The nanobody covered a stretch of β-sheet and its adjoining loops on a STAS domain-containing protein from Planctomycetaceae. Aliphatic and aromatic side chains formed the middle of this surface, and charged ones lined its edges.

Target sequence: MTDLSKHFHLYKRGKLTLIGFDARHLDDPTIAADCLDRLLELVDSHQCEVLVVDLMDVKVVSSWILGVLAAVKRHGIDVELYHPTAELRDVLATTHLDNLLHIRHDKQTDETS

Starting nanobody: QVQLQESGGGLVQPGGSLRLSCAASGSGFKIKAMGWYRQAPGKQREQVATIFFFNRSEYADSVKGRFTISRDNAKNTVYLQMNSLKPEDTAVYYCNALNNSKREEPEYSWGQGTQVTVSS

Residues are numbered sequentially along each chain, not by an antibody scheme. All structures and changes in binding described here were predicted, and none was measured.

In the starting model, CDR2 residues F52, F53 and F54 covered a hydrophobic patch formed by target L16, L18, V52 and Y82. Salt bridges joined binder K32 to target D54, binder R56 to target E80, and binder E58 to target K12. Binder K32, L98, N100 and P106 surrounded target Y11. This design was the first lead, and each mutant was made from and compared with the current lead.

K32Y+F53W sent computed binding far down. In the lead, K32 of CDR1 had lain against target Y11 and paired with D54, while binder F53 had touched target L18, D54, Y82 and H83. The mutant could not be placed reliably, so its contacts were unknown and neither mutation could be singled out.

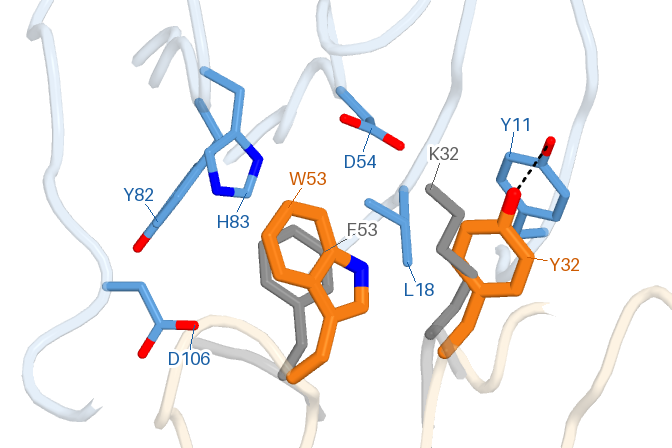
K32Y+F53W near target Y11, L18, D54, Y82 and H83, with old side chains in gray, new ones in orange and target residues in blue. These views use one predicted model apiece and draw its polar contacts as dashes; some don't hold up in repeat predictions, and the text doesn't count them.

With E104R, computed binding stayed about level. This CDR3 glutamate had only grazed target H9 and R24, and the arginine made no lasting contact. The position was probably too peripheral for a charge reversal to matter, and the mutation was not kept.

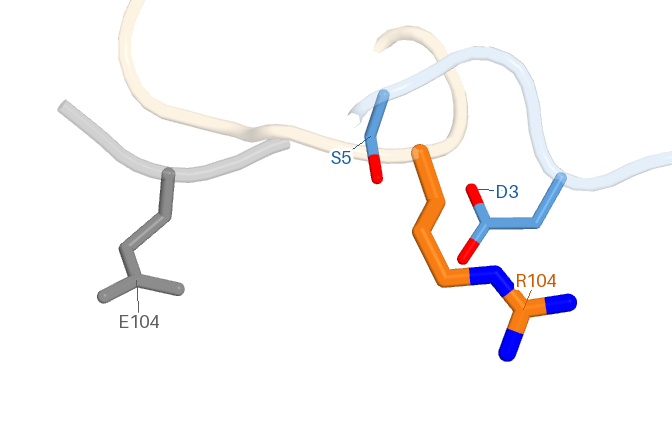
E104R with target D3 and S5, the old binder laid onto the new pose.

N100R+R103G raised computed binding and became the current lead. In CDR3, N100 had made a hydrogen bond to target Y11. Arginine retained it, lay against target H9 and Y11, and formed salt bridges with the target loop residues D22 and D57. Binder R103 had merely brushed target H9 and D22, and glycine made no steady contact. The pose shifted, bringing binder E105 to target S5 and H9 and binder P106 to target L10. A long cation reaching the acidic loops was a plausible source of the gain, although the mutations were not tested separately.

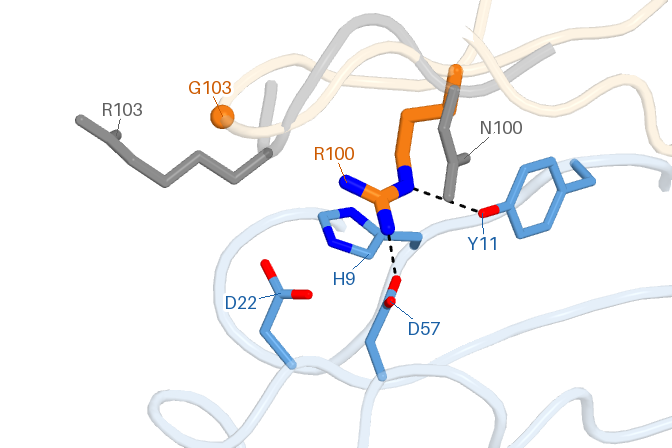
N100R+R103G with target H9, Y11, D22 and D57.

Computed binding went down with F54N+E105N. Binder F54 had spanned target L16, L18, V52 and Y82, of which the small, polar asparagine reached only Y82. In CDR3, position 105 exchanged its contacts with target S5 and H9 for a hydrogen bond to R24. Binder F52 and F53 took up target L18 and V52, respectively, but apparently did not make up for the missing ring.

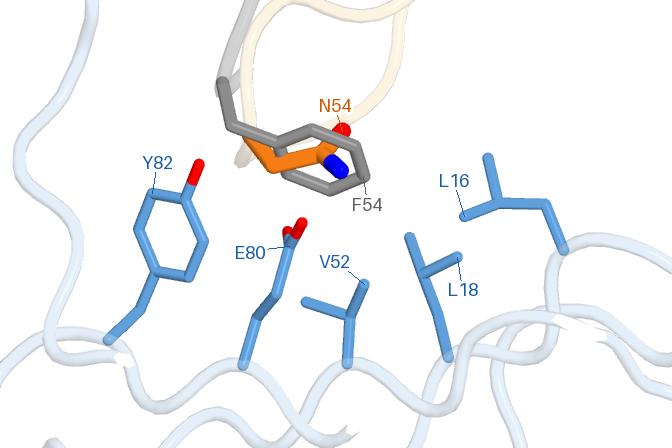
F54N, from F54N+E105N, with target L16, L18, V52, E80 and Y82.

F54N alone lowered computed binding sharply. The asparagine again held only target Y82, and CDR3 lost its packing against target S5 and L10. Reduced cover of the hydrophobic patch was the likely cost in this lead. The milder fall of the preceding mutant suggested that E105N had offset part of it.

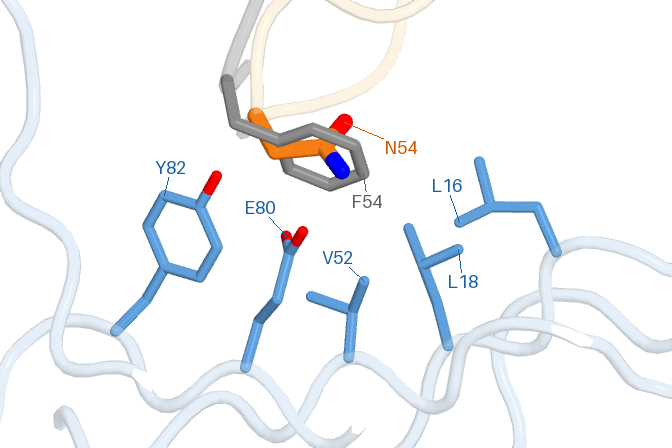
F54N with target L16, L18, V52, E80 and Y82.

For K32Y alone, computed binding also went far down. The tyrosine made a hydrogen bond to target D54 and touched L18, M56, Y82 and H83, but the lysine's salt bridge and its contact with target Y11 were gone. In the shifted pose, binder F53 lost target L18 and D54, and binder L98 lost target Y11. The new ring appeared to compete for the site that F53 had occupied.

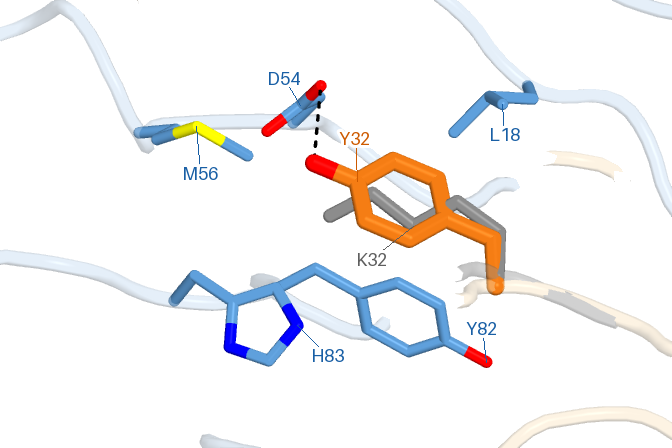
K32Y with target L18, D54, M56, Y82 and H83, the old binder laid onto the new pose.

A large drop in computed binding followed F53W on its own. Tryptophan kept target L18 and D54, added a hydrogen bond to the latter and reached Y11, but gave up Y82 and H83. The bulkier indole presumably could not sit where the phenyl ring had, and the added hydrogen bond did not compensate.

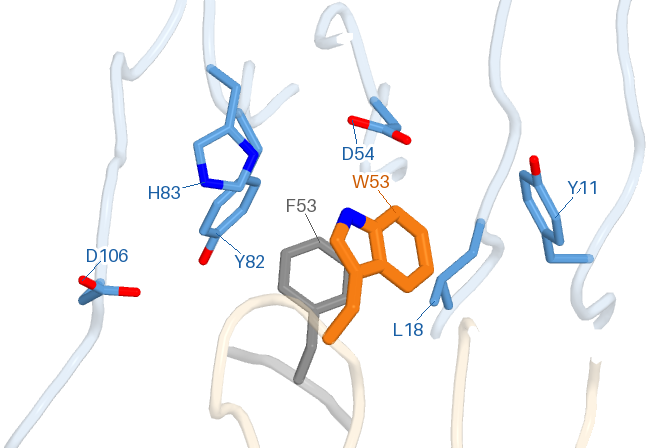
F53W with target Y11, L18, D54, Y82 and H83.

F53W+F54N+E104R brought computed binding down steeply. No dependable pose emerged to show new contacts. Both CDR2 mutations replaced rings on the hydrophobic patch and had been costly alone, whereas binder E104 had scarcely reached target H9.

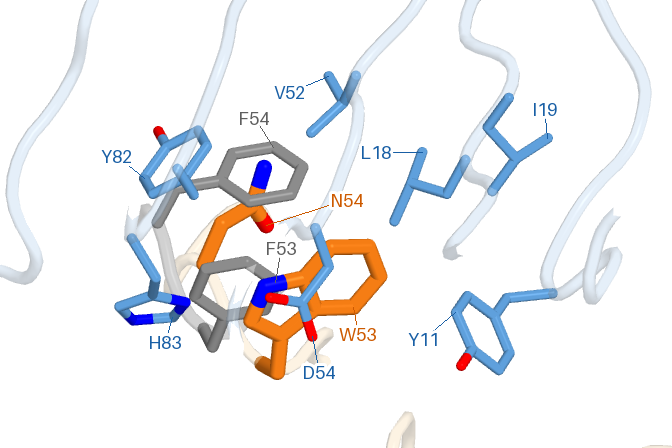
F53W and F54N with target Y11, L18, V52, D54, Y82 and H83.

With K32Y+R56K, computed binding fell far below that of the current lead. Binder Y32 again replaced the salt bridge to target D54 with a hydrogen bond, and binder F53 lost target L18, D54 and Y82 as the pose moved. In CDR2, R56 had paired with target E80 and hydrogen-bonded to Y82, despite lying near the positive charge of target R104. The shorter lysine made neither bond and rested on target L16 and V50. Its share of the loss was unclear, since K32Y alone had caused a large fall.

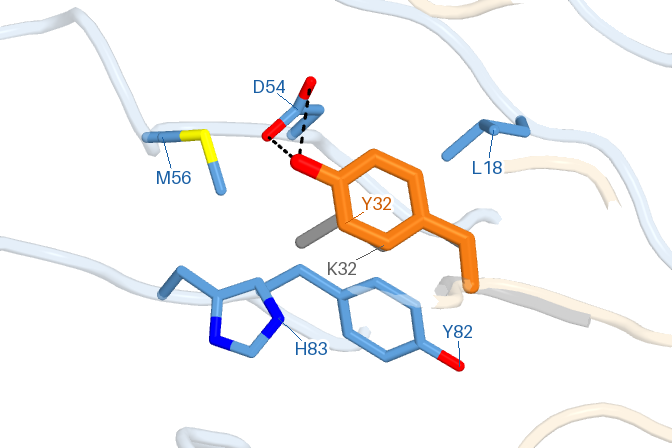
K32Y, from K32Y+R56K, with target L18, D54, Y82 and H83, the old binder laid onto the new pose.

F52L+F53W+E104R produced a large decrease in computed binding. Binder F52 had rested on target K12 and L16, beside the site held by binder F53. The mutant's placement was too uncertain to interpret, although F53W by itself could have accounted for the result.

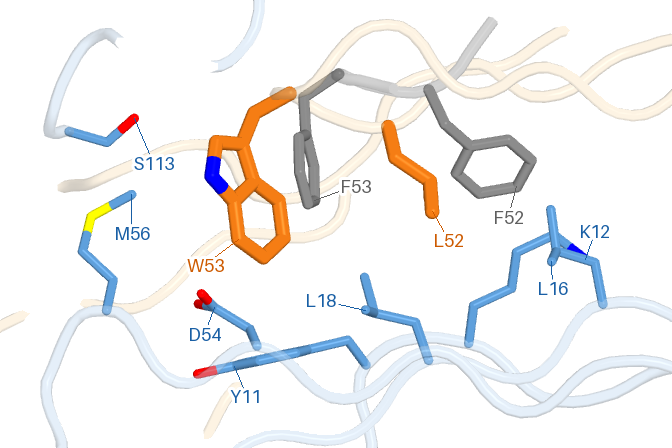
F52L and F53W with target Y11, K12, L16, L18 and D54.

Computed binding dropped sharply for F54N+R56K. Binder N54 touched only target Y82, and binder K56 lay on target L16 without the arginine's bonds to E80 and Y82. The pose shifted, separating binder F53 from target H83 and binder E105 from target S5 and H9. Hydrophobic cover and a salt bridge were thus lost together, leaving the effect of R56K unresolved.

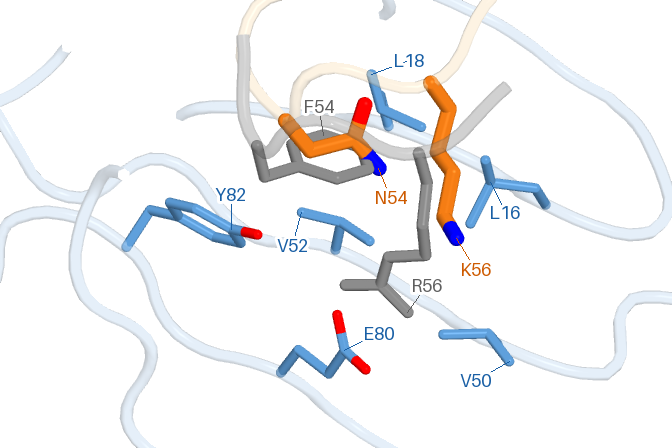
F54N+R56K with target L16, L18, V50, V52, E80 and Y82.

The single mutation F52L took computed binding far down. Leucine left target K12, kept L16 and extended to L18 and V52, while binder F54 lost target L16 and L18. This exchange suggested that the branched side chain and the neighbouring ring were competing for the same part of the patch.

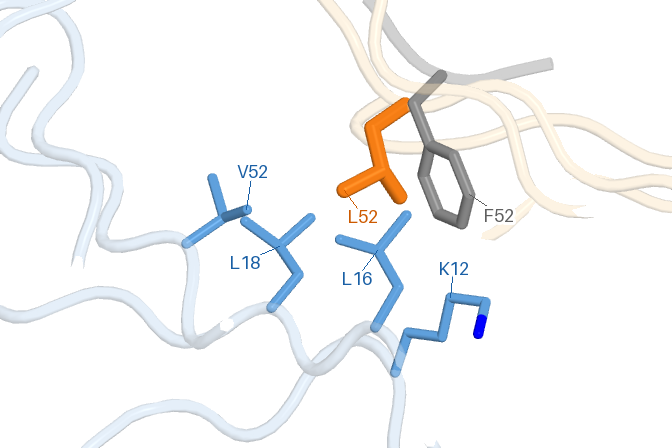
F52L with target K12, L16, L18 and V52.

E58N reduced computed binding. The CDR2 glutamate had formed a salt bridge with target K12, which the shorter, neutral asparagine hardly reached. Few other contacts changed, so the loss of this charge pair was the simplest explanation.

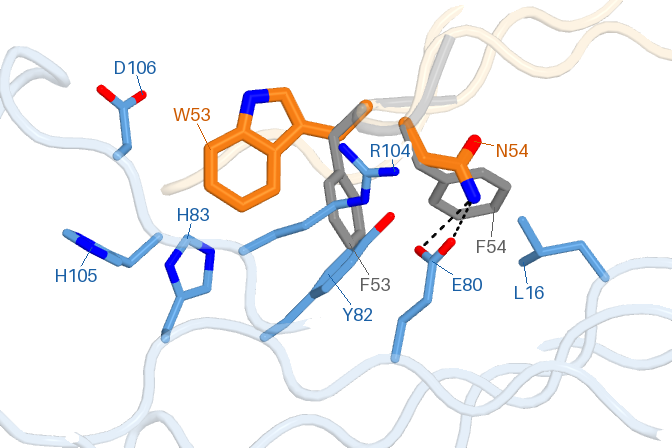
F53W and F54N with target L16, E80, Y82, H83, R104 and D106, the old binder laid onto the new pose.

That figure's mutant, K32Y+F53W+F54N, was tried just before E58N, and its computed binding went far down. Binder Y32 occupied the former site of F53, binder W53 moved toward target R104, H105 and D106, and binder N54 hydrogen-bonded to target E80 and Y82. The original salt bridges of binder positions 32 and 56 were lost, and CDR2 seemed to have slid toward the polar edge of the patch.

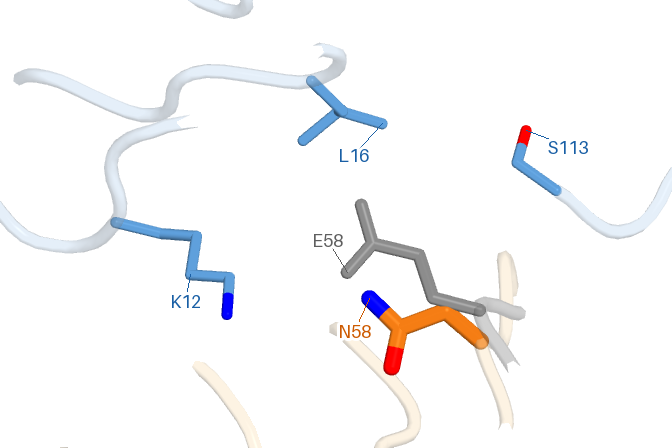
E58N with target K12, L16 and S113.

With F54N+L98A+E105N, computed binding went up, and this mutant became the current lead. Binder N54 gave up the aliphatic contacts of the ring but both touched and hydrogen-bonded to target Y82, while binder F53 and R56 took over target V52 and L16. Binder N105 bonded to target R24 in place of H9, and binder T50 gained target K12. Only L98A distinguished this mutant from F54N+E105N, so it made the difference in that setting. The contacts at position 98 did not show why, because both side chains lay on target Y11. The smaller CDR3 residue may have let the interface settle more closely.

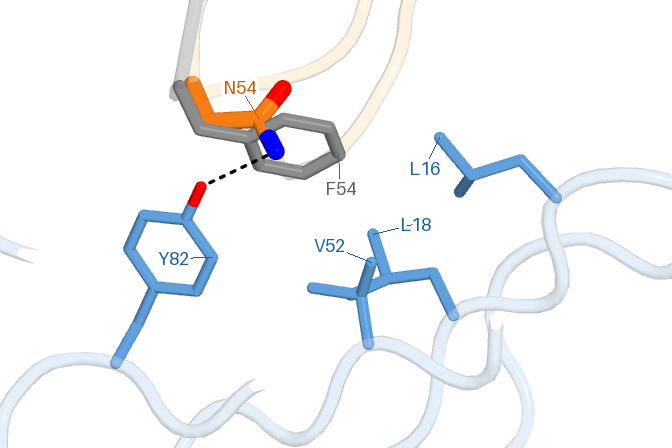
F54N, from F54N+L98A+E105N, with target L16, L18, V52 and Y82.

K32R+R100M+P106I drove computed binding far down. All of the replaced residues had touched target Y11, and binder K32 and R100 had supplied the salt bridges to target D54, D22 and D57. Methionine could not provide such charge pairing, but without a reliable pose or separate mutants the loss could not be apportioned.

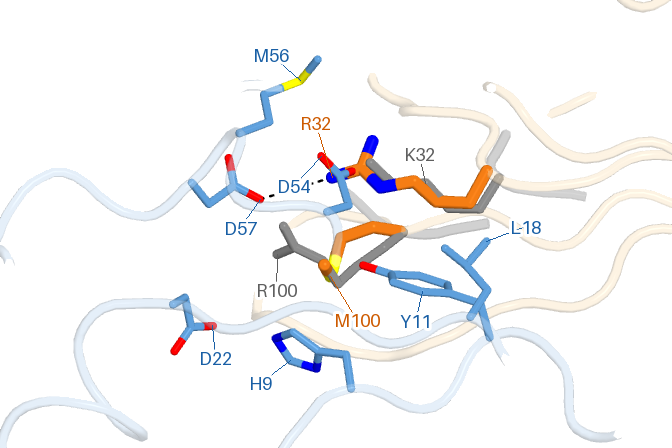
K32R and R100M with target H9, Y11, D22, D54 and D57.

When F52L was made in the current lead, computed binding rose, and the mutation was carried forward. Leucine kept the phenylalanine's contacts with target K12, L16 and L18 and added V52. Binder framework residue Q47 gained a hydrogen bond to target K12, and binder E58 settled against target K15 and L16. The same mutation had been very costly beside binder F54. With asparagine there, leucine probably had room to fill the patch, although the two backgrounds also differed at positions 98 and 105.

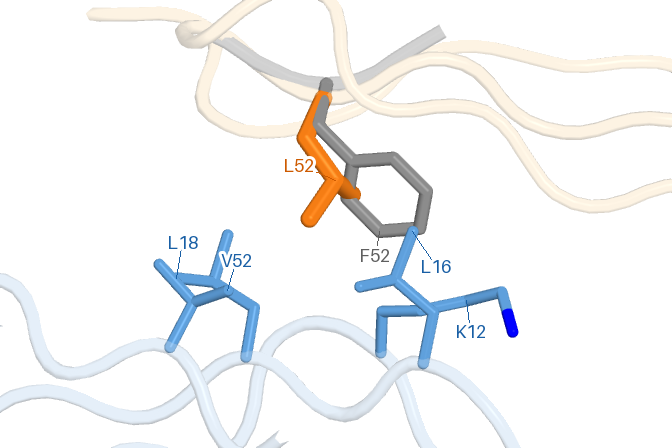
F52L with target K12, L16, L18 and V52.

Adding E104R to this lead left computed binding essentially unchanged, and it was not retained. Glutamate had skimmed target H9 and R24, and arginine skimmed only H9, again consistent with a position at the margin of the interface.

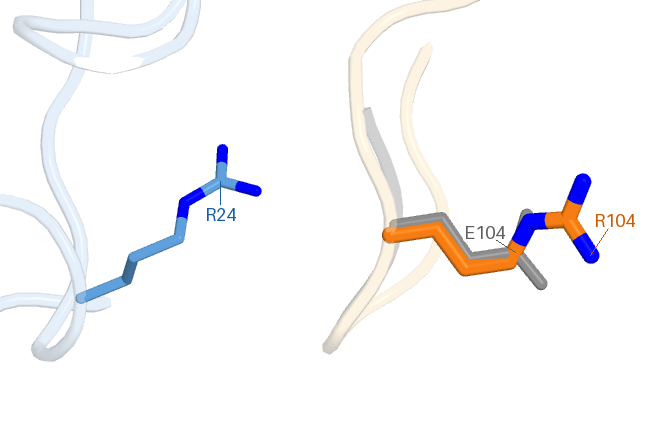
E104R with target R24.

The best design carried F52L+F54N+L98A+N100R+R103G+E105N. Its computed binding was far above that of the starting nanobody, and its interface was predicted with confidence.

Final nanobody: QVQLQESGGGLVQPGGSLRLSCAASGSGFKIKAMGWYRQAPGKQREQVATILFNNRSEYADSVKGRFTISRDNAKNTVYLQMNSLKPEDTAVYYCNAANRSKGENPEYSWGQGTQVTVSS

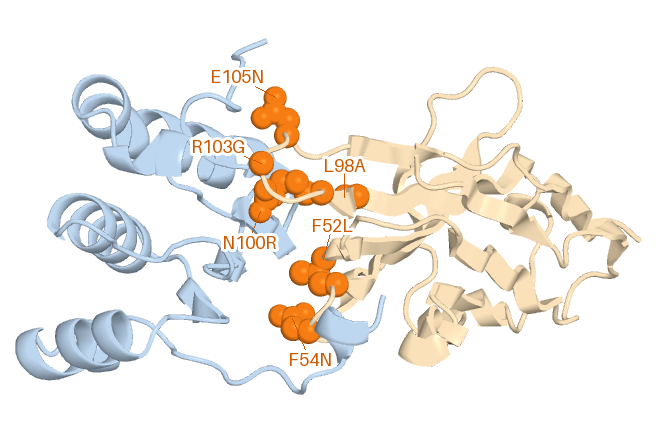
The final complex, with the target in pale blue, the binder in pale orange and side chains that differ from the start as orange spheres.

Overall, the predictions favored closely fitted hydrophobic cover of target L16, L18, V52 and Y82, surrounded by complementary charges. In the binder this meant phenylalanine at 53, lysine at 32 for target D54, glutamate at 58 for target K12, and arginine at 100 and 56 for target D22, D57 and E80, although neither arginine was tested in isolation. Asparagine at 54 was favored only together with alanine at 98, against target Y11, and asparagine at 105, facing target R24. Leucine at 52 was favored only once those were present, and the charge at binder position 104 mattered little. The predictions argued against tyrosine at 32, tryptophan at 53, giving up the surrounding salt bridges, and making F52L or F54N without their accompanying mutations.